# Reading the interface between a minibinder and a SnoaL-like protein

A binder at this site has to cover aromatic and aliphatic side chains while accommodating the charged groups and exposed loop backbone beside them. The target is a SnoaL-like domain-containing protein from Alphaproteobacteria, and the design is a helical minibinder of 93 residues. Nothing here is measured: both structures and outcomes are computed predictions.

Target sequence: MVRFLDAWARKSVEDIISMVTDDVVLESAFGPDSHGKRFVGKKAFAEGTVRFFDVLKDMSSKDRTYAIMGDKGFTEATRTYTDAAGKRVTVRVCDIFDFRDGKVSSKRAYIKQLTAE

Starting binder: SNSENDTPEELKAKWKEVSKQMKKLVKQLDAVKAVARKSDSKDLKRQVREVAQAILPYRTHPADFDPDDILQAIQQLMQQLGQLMQQLQQALQ

Computed backbone of the complex, before any changes:
Amino acid sequence: MVRFLDAWARKSVEDIISMVTDDVVLESAFGPDSHGKRFVGKKAFAEGTVRFFDVLKDMSSKDRTYAIMGDKGFTEATRTYTDAAGKRVTVRVCDIFDFRDGKVSSKRAYIKQLTAE
Amino acid sequence: SNSENDTPEELKAKWKEVSKQMKKLVKQLDAVKAVARKSDSKDLKRQVREVAQAILPYRTHPADFDPDDILQAIQQLMQQLGQLMQQLQQALQ
Repeated sequence: MVRFLDAWARKSVEDIISMVTDDVVLESAFGPDSHGKRFVGKKAFAEGTVRFFDVLKDMSSKDRTYAIMGDKGFTEATRTYTDAAGKRVTVRVCDIFDFRDGKVSSKRAYIKQLTAE
Repeated sequence: SNSENDTPEELKAKWKEVSKQMKKLVKQLDAVKAVARKSDSKDLKRQVREVAQAILPYRTHPADFDPDDILQAIQQLMQQLGQLMQQLQQALQ
């Protein structure tokens, strides 16, 4: 998990993909289903990850915490970036991880919902 | 939505269009909010806040959506803001 979070902070898709299972599942924070939009397999996971970094190019995270218990882990962080309207956003994010054979088998994203002013 | 089949160039162009249209939508929202501050109508003010709230996920978390879905939502929200502006102006005279 620590190596995965480091690769994520460096935005290294190659390193990230080396640490996931062949059947990895990515669930984004939004989508039509209760679990958000789901991407299954290394190819879909890589494409979703590249898209995420391309859209949020100046994203950074701070105050990251994490915990690992057996084959499950989670992380929380404060994410800061420029949004689609060119405005700076700061939001708390959480990811739940499942592990299998020392690799990430699932990454499920959750994001604090901002309210309008 | 068919953005899954877009070439990298097509997808990049769509994200540029999302940014352009979102900036227009936010400017329109700000204009409507400025008029709404003058209104005594709680109902029209509430509707403006609801549009502002509907914009936020698309503005702040665009990577979690298909860009075609965002562009469609922007068009619908721009129409709602246009209607709200007309109603607000009629209520103020």

The binder's first helix lies against target Arg51 and Val55 and the loop carrying Ala84 and Ala85. Its second helix meets that loop and target Leu114 to Ala116, and the binder loop that follows covers target Phe30 and nearby nonpolar residues. Each trial makes one mutation in the parent sequence, meaning the best design so far, and only improvements are carried forward.

## The second helix and the loop after it

Consider A63M. Relative to the parent sequence, predicted affinity is essentially unchanged. Ala63, in the binder's loop, rests on target Phe52 and Val55, and methionine also reaches target Arg51 and Leu56. Meanwhile, binder Trp15 loses target Val55 and binder Pro62 loses target Ala84, so gains and losses may cancel.

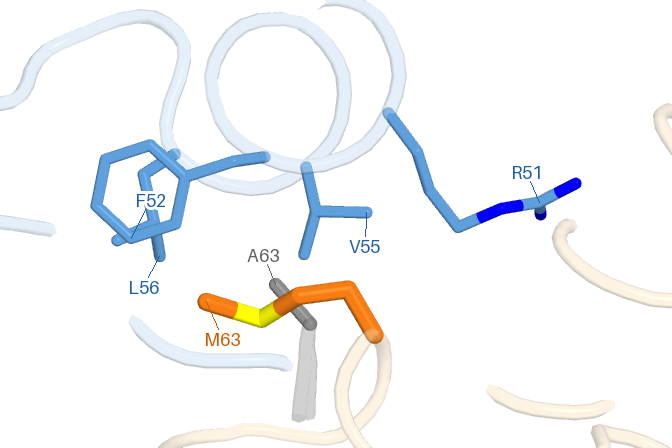
A63M beside target Arg51, Phe52, Val55 and Leu56, with the old side chain gray, the new one orange and target residues blue. Here and below, any dashes link polar atoms that lie close in one sampled model; some don't hold up in repeat predictions, and the text doesn't count them.

The predicted outcome of L56H for engagement of the target is a large loss. Binder Leu56, on the second helix, lies against target Leu114, Thr115 and Ala116. Histidine keeps these neighbors and hydrogen-bonds to the Leu114 backbone, but binder Gln53 loses its own bond there. The mutation probably sacrifices a good nonpolar fit merely to swap hydrogen bonds.

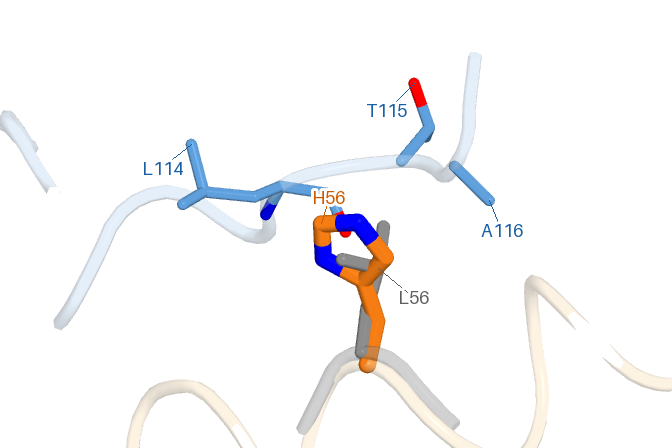
L56H with target Leu114, Thr115 and Ala116.

Introducing H61I is expected to lower binding. In the binder's loop, both histidine and isoleucine touch target Phe30 and Ile111, and binder Asp64 even gains a hydrogen bond to the backbone of target Ala29. These contacts do not explain the loss, though isoleucine's branch near the backbone may fit awkwardly.

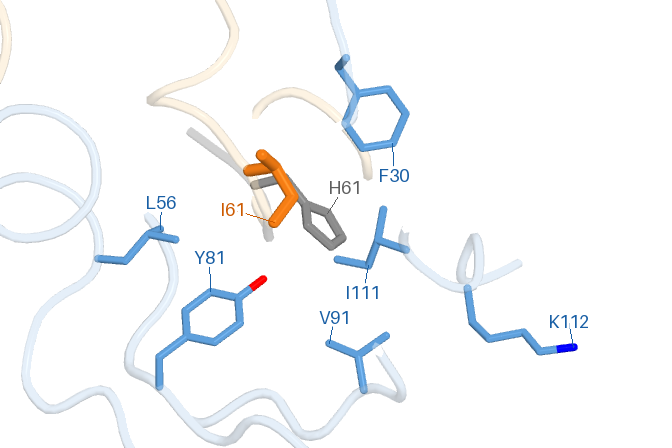
H61I among target residues including Phe30, Tyr81 and Ile111.

The computed binding verdict on H61M is an improvement. Methionine keeps histidine's contacts with target Phe30 and Ile111 and extends to target Phe52 and Leu56. The bond from binder Asp64 to target Ala29 appears again, but since it also accompanies isoleucine, it cannot alone explain the gain. More likely, a flexible, unbranched chain follows this hydrophobic patch better. H61M joins the parent sequence.

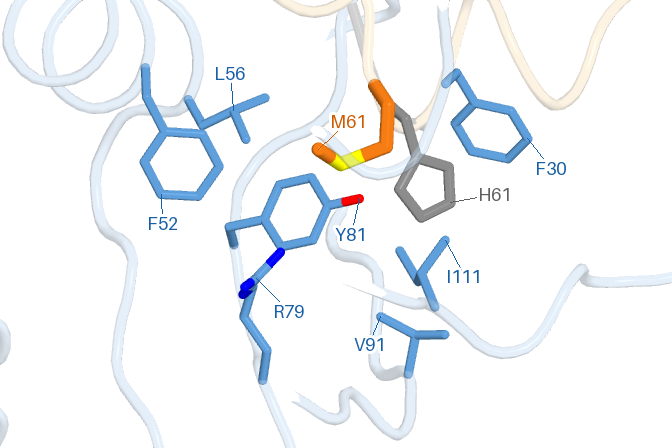
H61M among target residues including Phe30, Phe52, Leu56 and Ile111.

## The first and third helices

Taken alone, the S19V variant is predicted to bind less tightly than the parent sequence. Ser19, on the binder's first helix, hydrogen-bonds to the backbone of target Ala84. Valine has no hydroxyl and only grazes that alanine, which also loses contact with binder Pro62. Even beside a nonpolar side chain, exposed backbone can call for a polar partner.

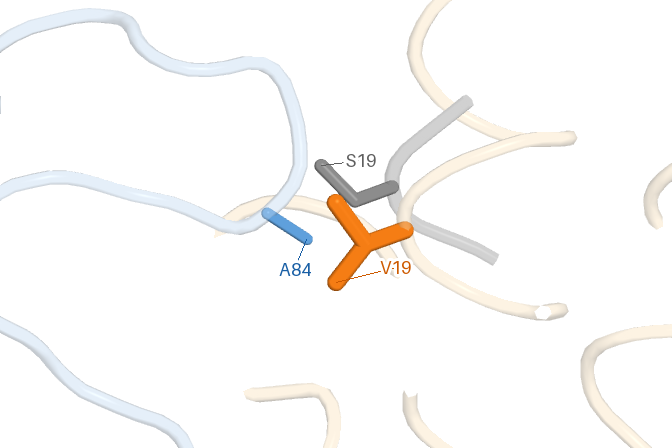
S19V next to target Ala84.

Consider P67L. Modelled affinity falls relative to the parent sequence. Pro67, on the binder's third helix, just brushes target Arg51, and leucine makes no lasting contact. Binder Met61 loses target Leu56, and binder Pro62 loses target Ala84. Proline's restricted backbone may help position the preceding loop, an indirect way to support an interface.

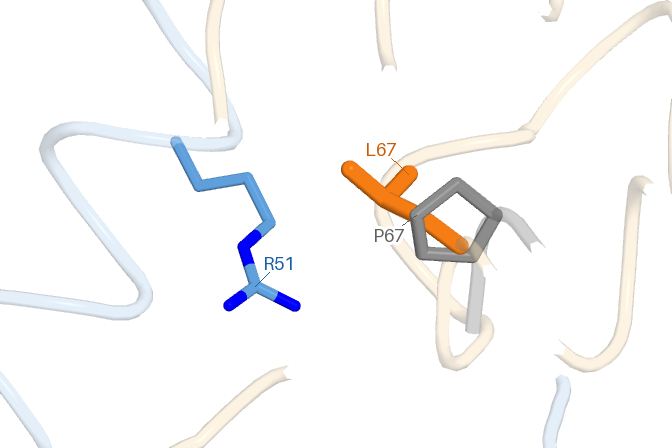
P67L with target Arg51.

For V26Y, the predicted outcome is a large loss of engagement. Valine and tyrosine on the binder's first helix both touch target Ala85. With tyrosine, however, binder Met22 and Arg59 come away from Ala85, and the backbone hydrogen bond between Arg59 and target Ala84 disappears. Arg59 gains a backbone bond to target Tyr81 and binder Thr60 meets target Leu114, apparently without compensating. The bulky ring probably disturbs the fit around the target loop.

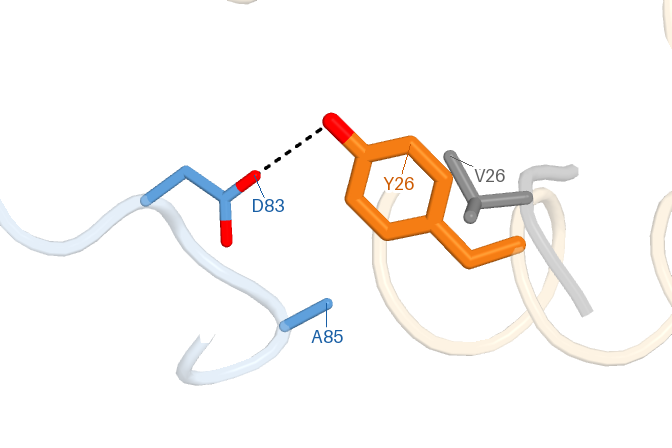
V26Y with target Asp83 and Ala85.

## The end of the second helix

Introducing T60V is expected to leave binding about the same. Binder residue 60 hydrogen-bonds to target Tyr81 through its backbone, so that bond survives, while its packing shifts from target Val89 to Leu114. Valine resembles threonine in shape, and the hydroxyl seems dispensable. Thr60 stays.

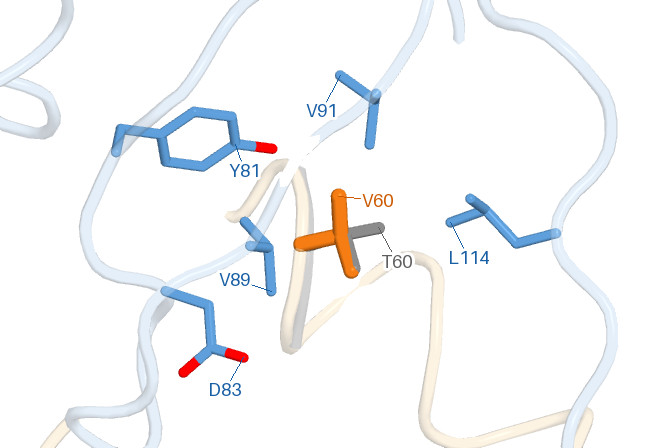
T60V among target residues including Tyr81, Val89 and Leu114.

For R59Q, the verdict is improved predicted binding. Binder Arg59 forms a salt bridge with target Asp83, which glutamine replaces with a hydrogen bond. Packing against target Asp83 and Ala85 and the backbone bond to Ala84 persist, while binder Met61 loses target Phe52. The contacts alone do not explain the gain, but a neutral amide may cost less to withdraw from water than a charged group. R59Q is carried forward alongside H61M.

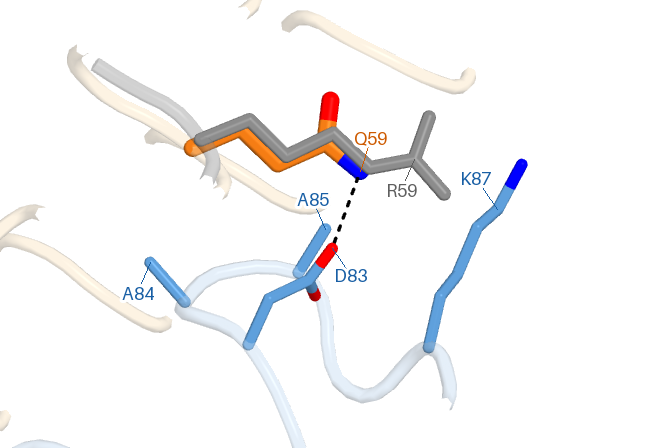
R59Q with target Asp83, Ala84, Ala85 and Lys87.

## Facing the target helix

On its own, W15F is modelled as binding about as tightly as the parent sequence. Like Trp15 on the binder's first helix, phenylalanine lies against target Arg51 and Val55. Binder Gln53 gains packing against target Ala116, while binder Pro62 loses target Leu56. A smaller aromatic ring seems sufficient but offers no advantage, so Trp15 remains.

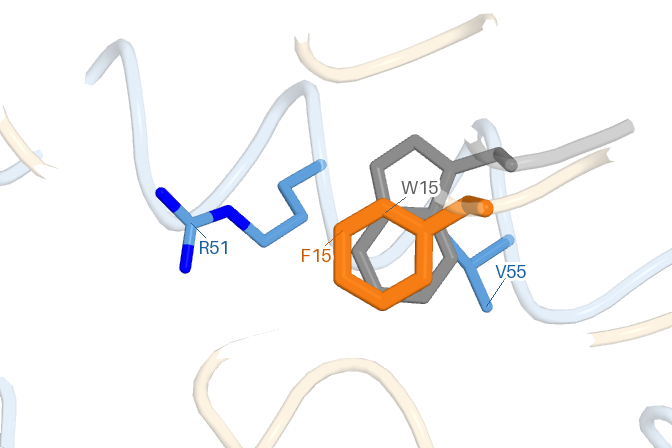
W15F with target Arg51 and Val55.

Now consider W15R. Predicted affinity drops sharply. Arginine still touches target Val55, but it puts a positive charge close to target Arg51, where the ring previously rested. The binder's loop also suffers: Met61 and Pro62 lose target Leu56, and Ala63 loses target Arg51. Since phenylalanine is tolerated, charge repulsion and the missing aromatic surface are both plausible causes.

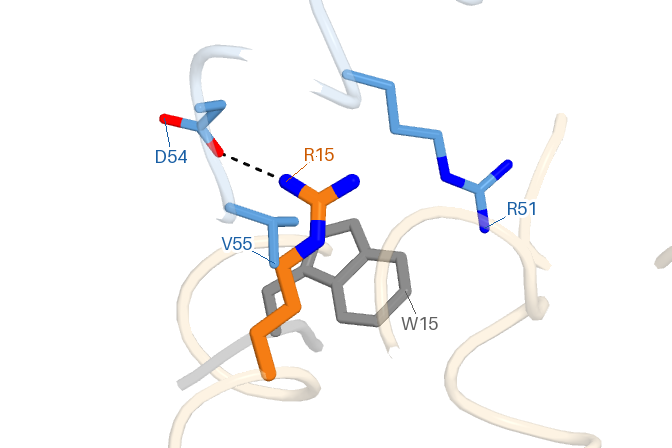
W15R with target Arg51, Asp54 and Val55.

## Along the third and first helices

The computed outcome of Q75E is no appreciable change in engagement. Neither glutamine nor glutamate at this position on the binder's third helix keeps contact with the target, although binder Thr60 picks up target Val89. The new charge is probably too distant to matter.

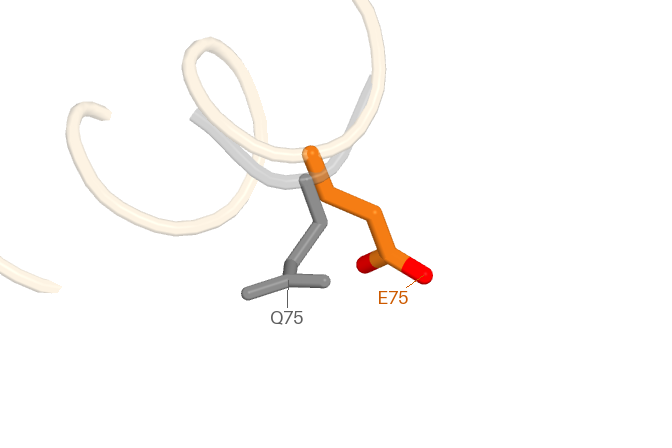
Q75E, with no target residue near enough to draw.

Introducing K23D is predicted to weaken binding severely. Lys23, on the binder's first helix, leans on target Ala85, presumably through its hydrocarbon stem. The aspartate variant cannot be placed reliably on the target, so its contacts are unknown. A short, charged side chain may simply be unable to cover the alanine as lysine does.

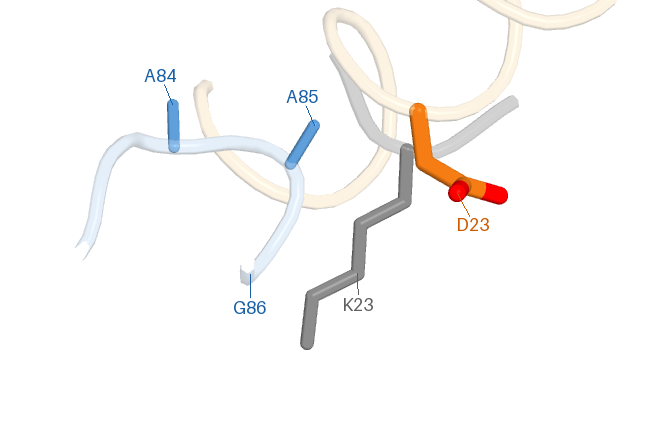
K23D with target Ala84, Ala85 and Gly86.

The modelled verdict on M22K is much weaker binding. Binder Met22 covers target Ala84 and Ala85, whereas the lysine variant yields no trustworthy arrangement of the complex. The side chains are similar in length, so a likely, though unconfirmed, cause is the cost of placing a charge in a nonpolar setting.

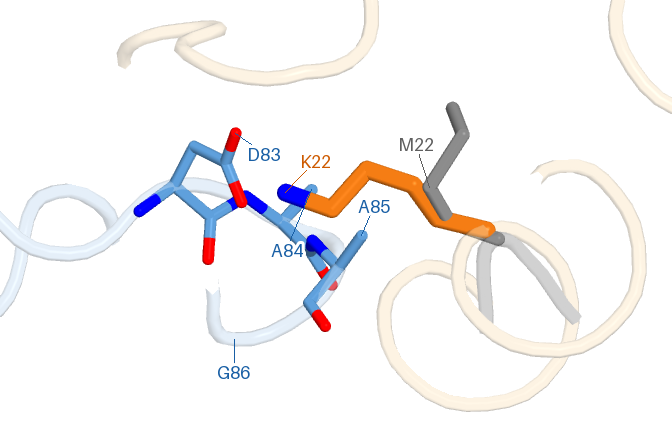
M22K laid onto the parent sequence's pose, with target Asp83, Ala84, Ala85 and Gly86.

## The binder's loops and the helix between them

Taken alone, S41A is expected to bind about as well as the parent sequence. Neither serine nor alanine in this binder loop has a persistent target contact, which probably explains why removing the hydroxyl matters so little.

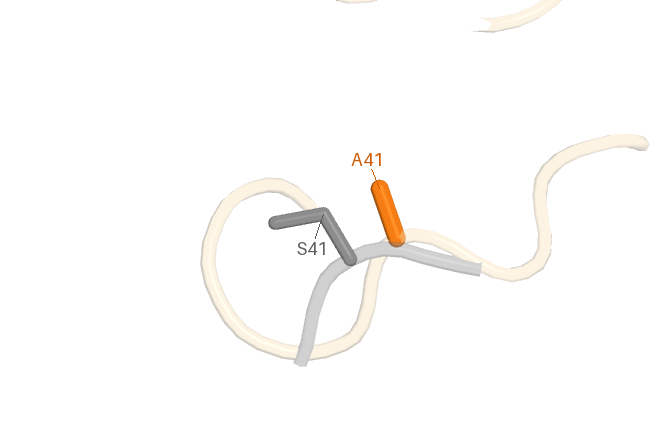
S41A, with no target residue within drawing range.

Consider R49K. Predicted affinity is neither clearly raised nor lowered. On the binder's second helix, both side chains only skim target Ala116 and Glu117, and the positive charge is conserved. The backbone of binder Phe65 gains a hydrogen bond to target Arg51, without evident benefit.

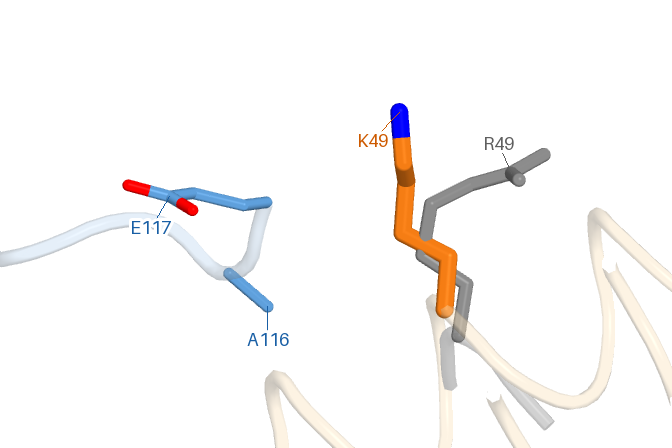
R49K with target Ala116 and Glu117.

The predicted outcome of A63P is little change in engagement. In the current parent sequence, binder Ala63 touches target Arg51 and Val55, and proline adds target Phe52 and Leu56. As with methionine earlier, broader contact from this loop position brings no clear gain, and Ala63 is retained.

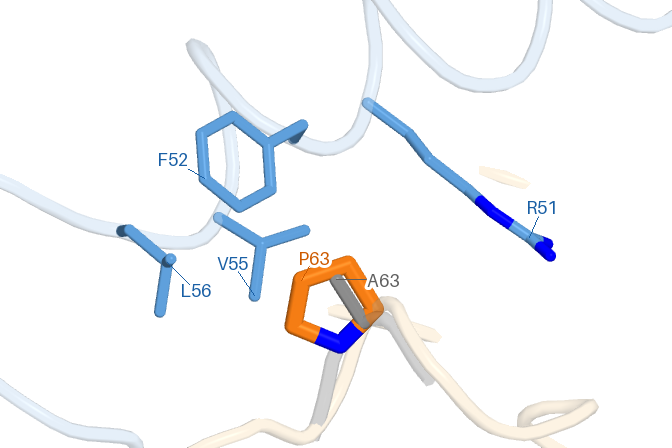
A63P with target Arg51, Phe52, Val55 and Leu56.

## The interface as a whole

The best design carries H61M+R59Q. It is predicted to bind far better than the starting binder, and its interface is modelled with confidence.

Final binder: SNSENDTPEELKAKWKEVSKQMKKLVKQLDAVKAVARKSDSKDLKRQVREVAQAILPYQTMPADFDPDDILQAIQQLMQQLGQLMQQLQQALQ

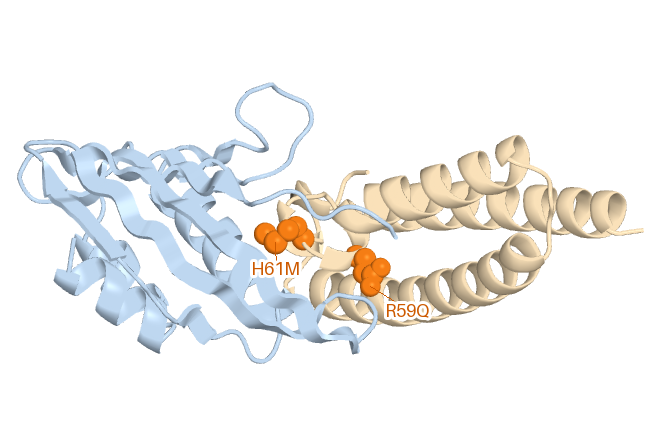
The final complex, with the target pale blue, the binder pale orange and the side chains changed by H61M+R59Q as orange spheres.

The predictions favor a flexible nonpolar side chain at binder position 61, against target Phe30, Leu56 and Ile111, with methionine ahead of histidine and isoleucine behind both. At binder position 59, they favor a glutamine hydrogen bond to target Asp83 over an arginine salt bridge.

Around target Ala84 and Ala85, they favor keeping the binder's close fit: the hydroxyl of Ser19, nonpolar Met22, the long stem of Lys23 and compact Val26. Elsewhere on the binder, they prefer an aromatic ring at 15 against target Arg51 and Val55, leucine at 56 against target Leu114 to Ala116, and proline at 67 behind the loop. Binder positions 41, 49, 60, 63 and 75 tolerate the mutations tried, without gain.

The binder changes that the predictions discourage most are a positive charge facing target Arg51, lysine at 22, aspartate at 23, a bulky ring at 26 and histidine at 56.